# Side-chain swaps in a minibinder against ribose-5-phosphate isomerase B

The site posed a problem of mixed chemistry: a binder had to cover small nonpolar patches set among aspartates, glutamines and an arginine, while leaving those polar groups either hydrogen-bonded or open to water. The target was ribose-5-phosphate isomerase B from Gemmatimonadota, and the binder was a helical protein of 64 residues. Nothing was measured in a laboratory, and both structures and outcomes came from computational prediction.

Target sequence: MAHPGERIPIASDHAGFELKERLRTVLSEMGYSVDDIGTHSTASTDYPDYAHPLSQQVSDGAVQRGVLLCGTGLGMSYVANRYPGVRAAVSWSPEIAALARKHNDANVLVLPARFVSDEDAIAILRTWLETPFEGGRHQGRVAKIEQTNEHGDDTPGSGA

Starting binder sequence: MSAKMMKAYMQGYESYFKDPEEKKLRDSLLKRLEELEAAGDEKGLKEHFEKMRKVALKVVKKNR

Folding the sequences together gives this model.
Amino acid sequence: MAHPGERIPIASDHAGFELKERLRTVLSEMGYSVDDIGTHSTASTDYPDYAHPLSQQVSDGAVQRGVLLCGTGLGMSYVANRYPGVRAAVSWSPEIAALARKHNDANVLVLPARFVSDEDAIAILRTWLETPFEGGRHQGRVAKIEQTNEHGDDTPGSGA
Amino acid sequence: MSAKMMKAYMQGYESYFKDPEEKKLRDSLLKRLEELEAAGDEKGLKEHFEKMRKVALKVVKKNR
Repeated sequence: MAHPGERIPIASDHAGFELKERLRTVLSEMGYSVDDIGTHSTASTDYPDYAHPLSQQVSDGAVQRGVLLCGTGLGMSYVANRYPGVRAAVSWSPEIAALARKHNDANVLVLPARFVSDEDAIAILRTWLETPFEGGRHQGRVAKIEQTNEHGDDTPGSGA
Repeated sequence: MSAKMMKAYMQGYESYFKDPEEKKLRDSLLKRLEELEAAGDEKGLKEHFEKMRKVALKVVKKNR
């Protein structure tokens, strides 16, 4: 199936690096264009250095979805979910990835690289990419997430 | 957001800068970022990053 216009930014810290390299290949085989933000080696890095730029892209609306990886996924999710409009979901099984899409319109997949096998990560990724948001009553619930950000000027460097 | 993060932001859009003029624009934005970083101009960095984001959104929208 063609995915015109959807490019997928992907980023990890060092703990997620090897899985990220595997998933870049999987995404390309599925027909997506992939923009790799880093990291680019196993050398120790700080996860916010990669979460911030990806999260800003999704928050700006330039890309629809992105993928973040670190050891547990927790740090990546903390950073990503500070950005208006970003709904980052740490997913350790295809079932939670499907629900994150169906009910919560998750637009950033966060993978806990130390806690999932390559095979499970691939299944999670495919499920997340291919599962549509259901809308309906879930749309109103998701919209309420942004109510704490109505003015949008509470932090320097925040998007508009 | 640090200059390192701002550079990474532009790298995530690299494939959208397709024609030579767009690539020159990207390179110019990154060069100015490096100049502001070297000068320690934090206010200039923030203002420049807002410009970078606006340019990236235009290029992405054109080439999407």

The binder's first helix lay across a helical stretch of the target, from Asp49 to Asp60, and reached the target's strand residues Arg7 and Asp35. Its third helix met target Gln56, Asp60 and the loop around Ala62. Each variant carried one swap and was compared with the running best, initially the starting design.

## 1. Glutamate in place of binder Leu57

Glutamate was put in place of Leu57, in the third helix, and the predicted outcome for binding was a large decline. The leucine had packed against target Asp60 and Ala62, whereas the variant could not be placed on the target with confidence. A carboxylate here would probably be repelled by the aspartate and make a poor partner for the alanine's methyl group. Leucine was retained.

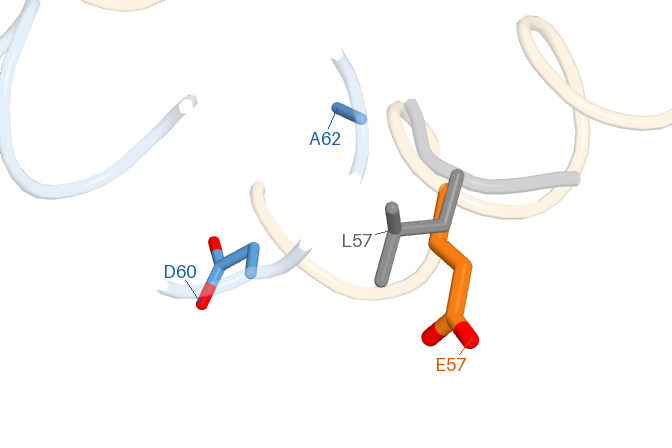
Glutamate in place of binder Leu57 near target Asp60 and Ala62, with the old side chain gray, the new one orange and target residues blue. Only one of the repeated predictions is pictured each time, with dashes for its possible hydrogen bonds; some don't hold up in repeat predictions, and the text doesn't count them.

## 2. Proline in place of binder Ala8

Predicted binding strength with proline in place of Ala8 seemed lower than for the running best. The alanine, in the first helix, had rested on target Pro53, and no reliable binding arrangement emerged without it. Proline lacks the amide hydrogen needed for helical hydrogen bonding, so it may have distorted a helix that carried much of the interface. The swap was dropped.

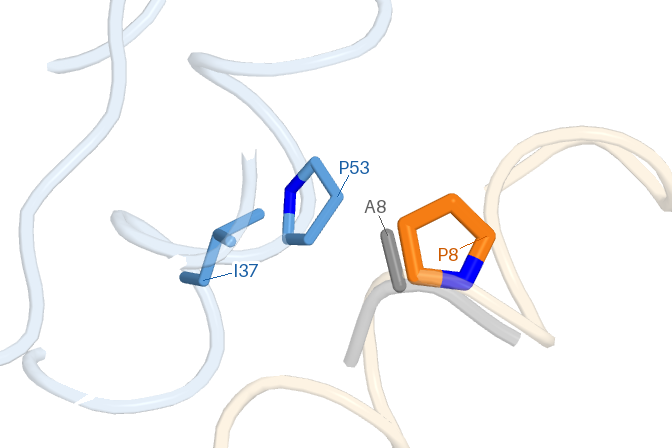
Proline in place of binder Ala8, with target Ile37 and Pro53.

## 3. Tyrosine in place of binder Met5

With tyrosine in place of Met5, the modelled interaction was severely undermined. This first-helix methionine had fitted against target Asp49, His52 and Pro53, but the variant's position on the target was uncertain. Methionine is slender and flexible, and a broad, rigid ring was plausibly unable to follow the same contour. Methionine stayed.

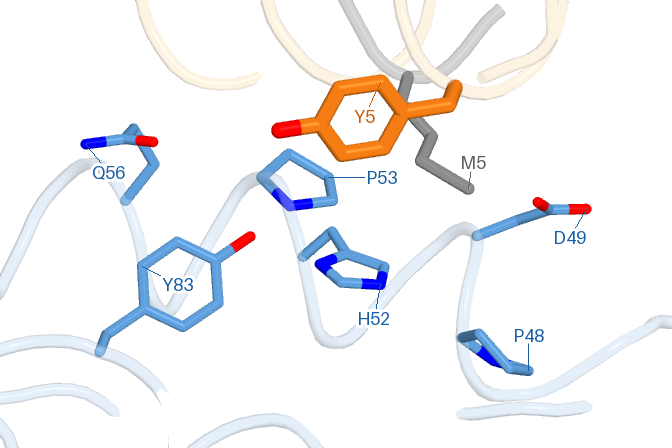
Tyrosine in place of binder Met5, with target residues including Asp49, His52 and Pro53.

## 4. Histidine in place of binder Phe49

The third helix received histidine in place of Phe49, and computed binding declined steeply. The phenyl ring had lain against target Gln56, while the histidine variant gave no dependable model of the complex. A smaller, more polar ring may have covered the glutamine less well or weakened packing among the binder's own helices. The swap was not kept.

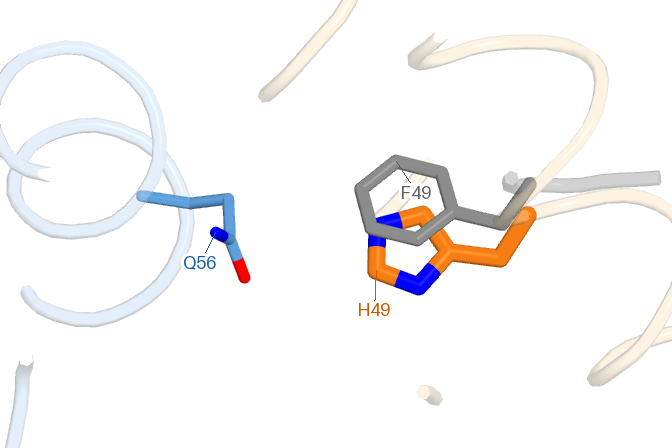
Histidine in place of binder Phe49, with target Gln56.

## 5. Tyrosine in place of binder Arg64

The variant with tyrosine in place of Arg64 was predicted to bind less strongly than the running best. This arginine, the binder's last residue, had hydrogen-bonded to the backbone of target Ala62. With tyrosine, the complex was not confidently resolved. Arginine's long reach and multiple hydrogen-bond donors may have suited the exposed loop backbone better than a stiff ring did. Arginine remained.

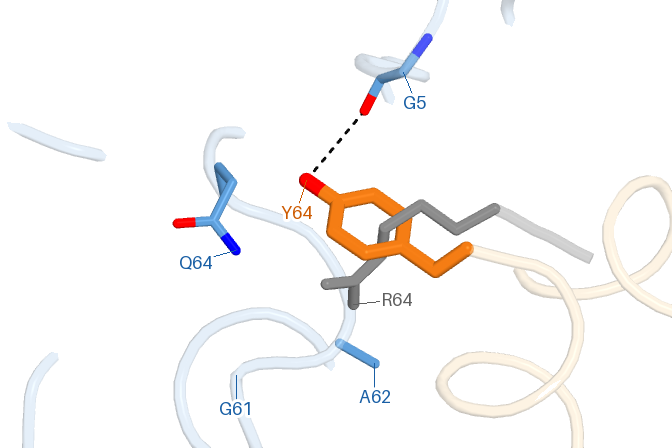
Tyrosine in place of binder Arg64, with target residues including Gly61, Ala62 and Gln64.

## 6. Phenylalanine in place of binder Met5

Phenylalanine in place of Met5 greatly weakened the predicted interaction. Methionine's packing on target Asp49, His52 and Pro53 again gave way to an uncertain placement. Because phenylalanine is tyrosine without the hydroxyl, the two results together pointed to the ring's shape or bulk as the likely difficulty. The running best was unchanged.

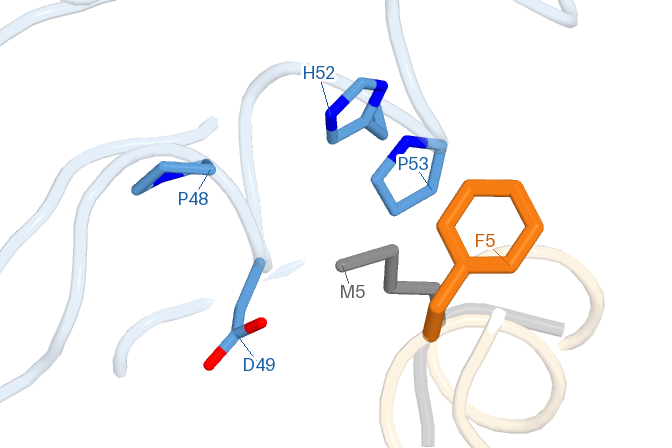
Phenylalanine in place of binder Met5, with target Pro48, Asp49, His52 and Pro53.

## 7. Isoleucine in place of binder Ala8

Isoleucine was introduced in place of Ala8, and the predicted outcome was a large improvement in binding. Alanine had packed only on target Pro53, whereas isoleucine kept that contact and also reached target Tyr50. The larger aliphatic side chain appeared to fill space that a methyl group had left open, burying more nonpolar surface while, unlike proline, preserving the helix's backbone hydrogen bonds. This variant became the running best.

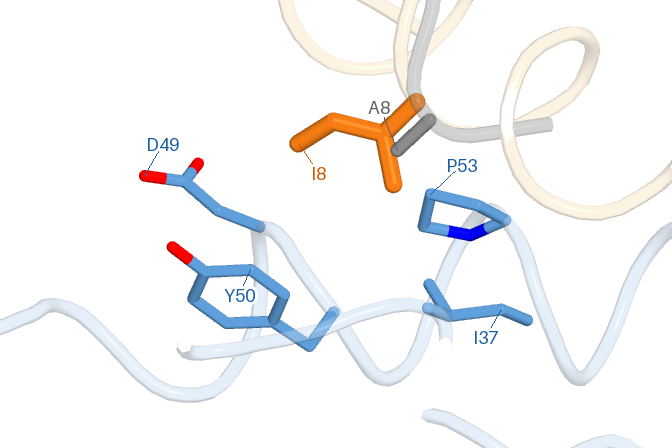
Isoleucine in place of binder Ala8, with target Ile37, Asp49, Tyr50 and Pro53.

## 8. Alanine in place of binder Tyr13

Computed binding strength with alanine in place of Tyr13 seemed about level with the running best. The first-helix tyrosine had packed on target Gln57 and Ala62, while alanine only grazed Gln57.

Neighboring contacts shifted as well. Binder Tyr16 gained packing on target Ala62 and a hydrogen bond to target Gln57, and binder Ile8 reached target Asp49. Binder Tyr9, however, lost its hydrogen bonds to target Gln57 and Asp60. The gains and losses may have roughly cancelled, and the swap was not carried forward.

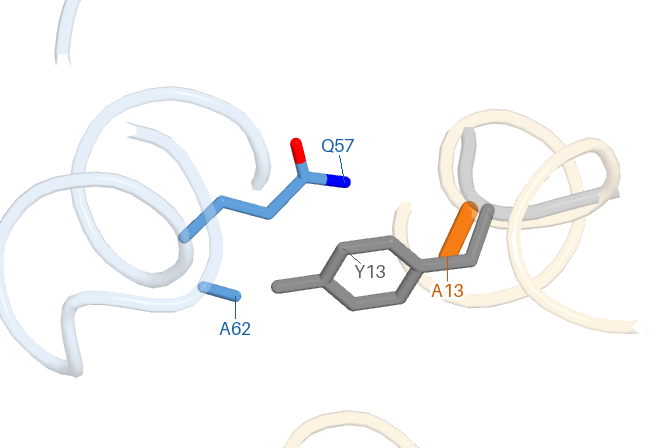
Alanine in place of binder Tyr13, with target Gln57 and Ala62.

## 9. Tyrosine in place of binder Gly12

Owing to tyrosine in place of Gly12, the modelled interaction was badly undermined. The glycine, in the first helix, had only brushed target Asp35, Ile37 and Gln57, and the variant found no convincing seat on the target. Light contact need not mean spare room: the helix probably passed so close to the target here that a large ring could not fit. Glycine was kept.

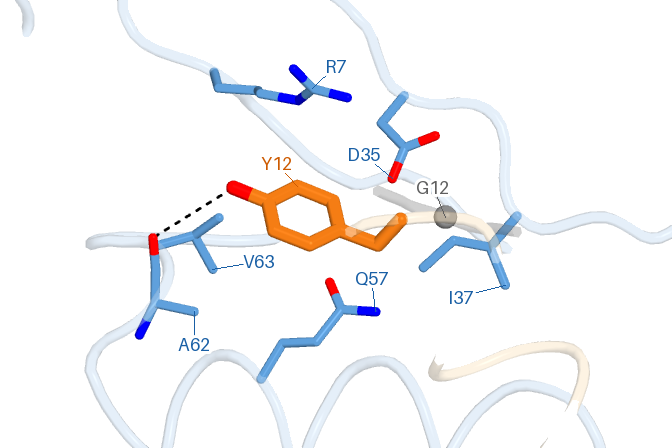
Tyrosine in place of binder Gly12, with target residues including Asp35, Ile37 and Gln57.

## 10. Glutamate in place of binder Asp27

The second helix received glutamate in place of Asp27, and predicted binding improved. Neither side chain made steady contact with the target, so the contacts did not explain the gain. Glutamate carries the same charge as aspartate but generally favors helices more, and it may have steadied the binder's fold. This variant, which also carried Ile8, became the running best.

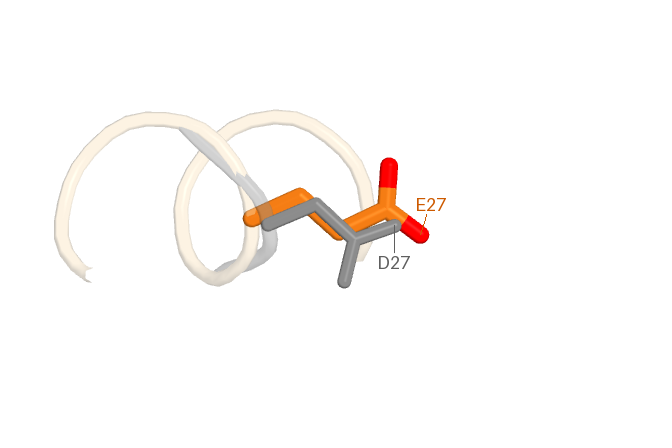
Glutamate in place of binder Asp27, with no target residue close enough to be drawn.

## 11. Aspartate in place of binder Tyr16

Binding strength for the variant with aspartate in place of Tyr16 was computed to be lower than for the running best. The first-helix tyrosine had packed against target Arg7, and the aspartate formed a salt bridge with that same residue.

Elsewhere, binder Ser15 lost its hydrogen bond to target Asp35 and binder Val60 lost its packing on target Ala62, although binder Leu57 gained packing on target Asp60. Binder Arg64 replaced binder Lys18 as a like charge near target Arg7. An exposed salt bridge competes with water, and this one apparently did not repay the loss of the ring and the nearby contacts. Tyrosine was retained.

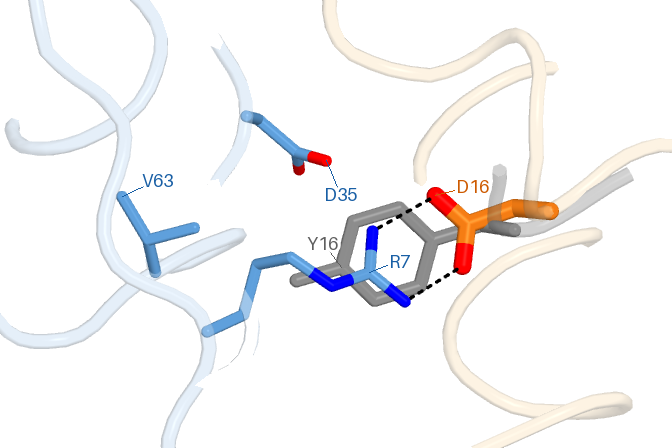
Aspartate in place of binder Tyr16, with target Arg7, Asp35 and Val63.

## 12. Histidine in place of binder Arg64

Histidine in place of Arg64 weakened the predicted interaction. In the running best, the arginine lightly touched target Gly61, Ala62 and Gln64, whereas histidine held no lasting contact. Binder Lys18 was no longer close to the like charge of target Arg7, but any benefit was evidently insufficient. Together with the tyrosine result, this suggested a preference for a long, flexible, positive side chain, though contacts so light left the reason uncertain. The swap was set aside.

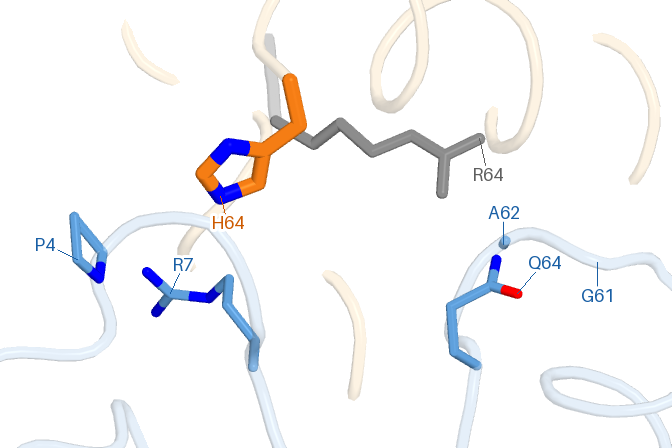
Histidine in place of binder Arg64, with target residues including Gly61, Ala62 and Gln64.

## 13. Alanine in place of binder Tyr13

Alanine was again put in place of Tyr13, now alongside Glu27, and the predicted outcome for binding was a large improvement. As before, the ring's packing on target Gln57 and Ala62 shrank to a faint touch on Gln57. Binder Tyr16 picked up target Ala62 and a hydrogen bond to target Gln57, and binder Ile8 gained target Asp49. Binder Tyr9 gave up its hydrogen bonds to target Gln57 and Asp60, and this time binder Met5 also lost its packing on target Pro53.

Removing the ring may have let Tyr16 settle closer to the target. However, nearly the same rearrangement had been neutral in variant 8, so the contacts did not account for the difference. The two backgrounds differed only at binder position 27, which suggested either an indirect coupling or variability in the prediction. This variant became the running best.

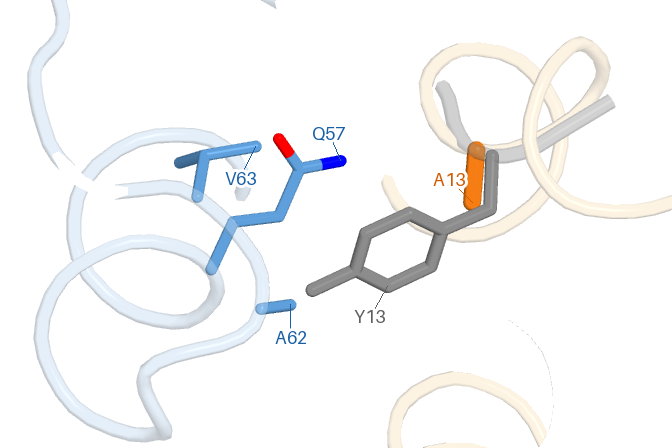
Alanine in place of binder Tyr13, with target Gln57, Ala62 and Val63.

## 14. Glutamate in place of binder Leu57

With glutamate in place of Leu57 in this newer background, predicted binding strength seemed far lower than for the running best. The leucine now packed only on target Ala62, yet replacing it once more left the binder's placement in doubt. The repeated result supported the inference that a negative charge was ill suited to this nonpolar contact near target Asp60. Leucine stayed.

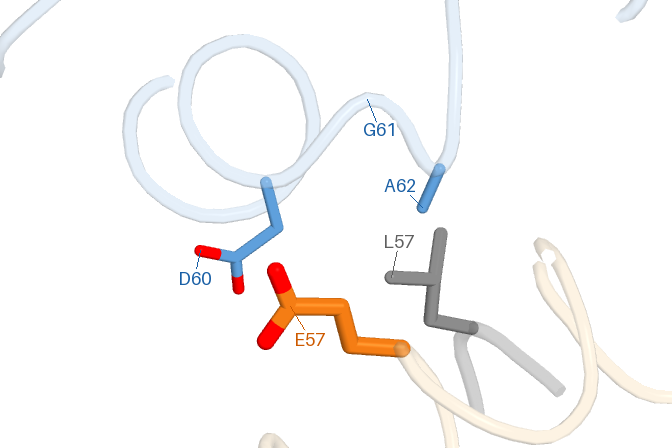
Glutamate in place of binder Leu57, with target Asp60, Gly61 and Ala62.

## 15. Tryptophan in place of binder Met5

As a result of tryptophan in place of Met5, the computed interaction was sharply undermined. Methionine had by now settled against target Pro48, Asp49 and His52, and the variant yielded no trustworthy complex. Tryptophan thus followed tyrosine and phenylalanine, consistent with a space that accepted a pliable chain but not an aromatic ring. The swap was discarded.

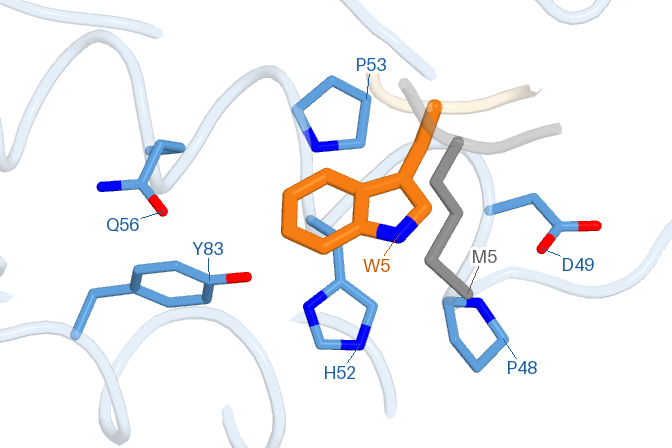
Tryptophan in place of binder Met5, with target residues including Pro48, Asp49 and His52.

## 16. Asparagine in place of binder Tyr9

The first helix received asparagine in place of Tyr9, and predicted binding fell markedly. The tyrosine had spread across target Pro53, Gln56 and Gln57, whereas the variant could not be positioned reliably. Since Tyr9 had already lost its hydrogen bonds in the running best, its value probably lay in broad packing that a short polar amide could not supply. Tyrosine was kept.

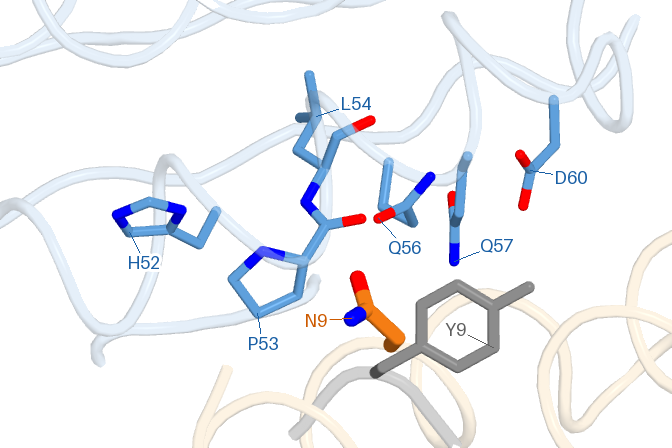
Asparagine in place of binder Tyr9, with the variant laid onto the earlier design's pose, near target residues including Pro53, Gln56 and Gln57.

## The final design

The best design overall was variant 13, which carried isoleucine in place of Ala8, alanine in place of Tyr13 and glutamate in place of Asp27. Its interface was modelled with confidence, and it was predicted to bind far better than the starting design.

Final binder sequence: MSAKMMKIYMQGAESYFKDPEEKKLRESLLKRLEELEAAGDEKGLKEHFEKMRKVALKVVKKNR

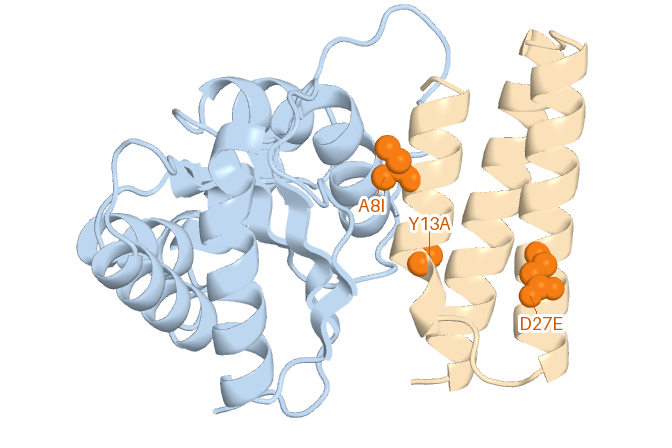
The whole final complex, with the target pale blue, the binder pale orange and the side chains that differ from the start shown as orange spheres.

## What the predictions favored at this site

The predictions favored closely fitted packing along the target's helical stretch. On the binder, that meant a flexible methionine at position 5 against target Pro48, Asp49 and His52, an aliphatic isoleucine at 8 against target Tyr50 and Pro53, and a broad ring at 9 over target Pro53, Gln56 and Gln57. Further along, glycine at 12 and alanine at 13 were preferred to tyrosine, although the alanine helped only once the remote Glu27 was present. Tyrosine at 16 then spanned target Arg7, Gln57 and Ala62.

From the rest of the binder, the predictions favored phenylalanine at 49 on target Gln56, leucine at 57 on target Ala62 and arginine at 64 beside the target loop. Salt bridges from binder Lys4 to target Asp49 and from binder Arg53 to target Asp60 persisted, as did hydrogen bonds from binder Ser15 to target Arg7 and Asp35, but those positions were never varied.

The binder swaps to avoid, according to the predictions, were aromatic rings at 5, 12 or 64, proline at 8, smaller and more polar side chains at 9 or 49, and a negative charge at 57 or 16, even where that charge gained a salt bridge.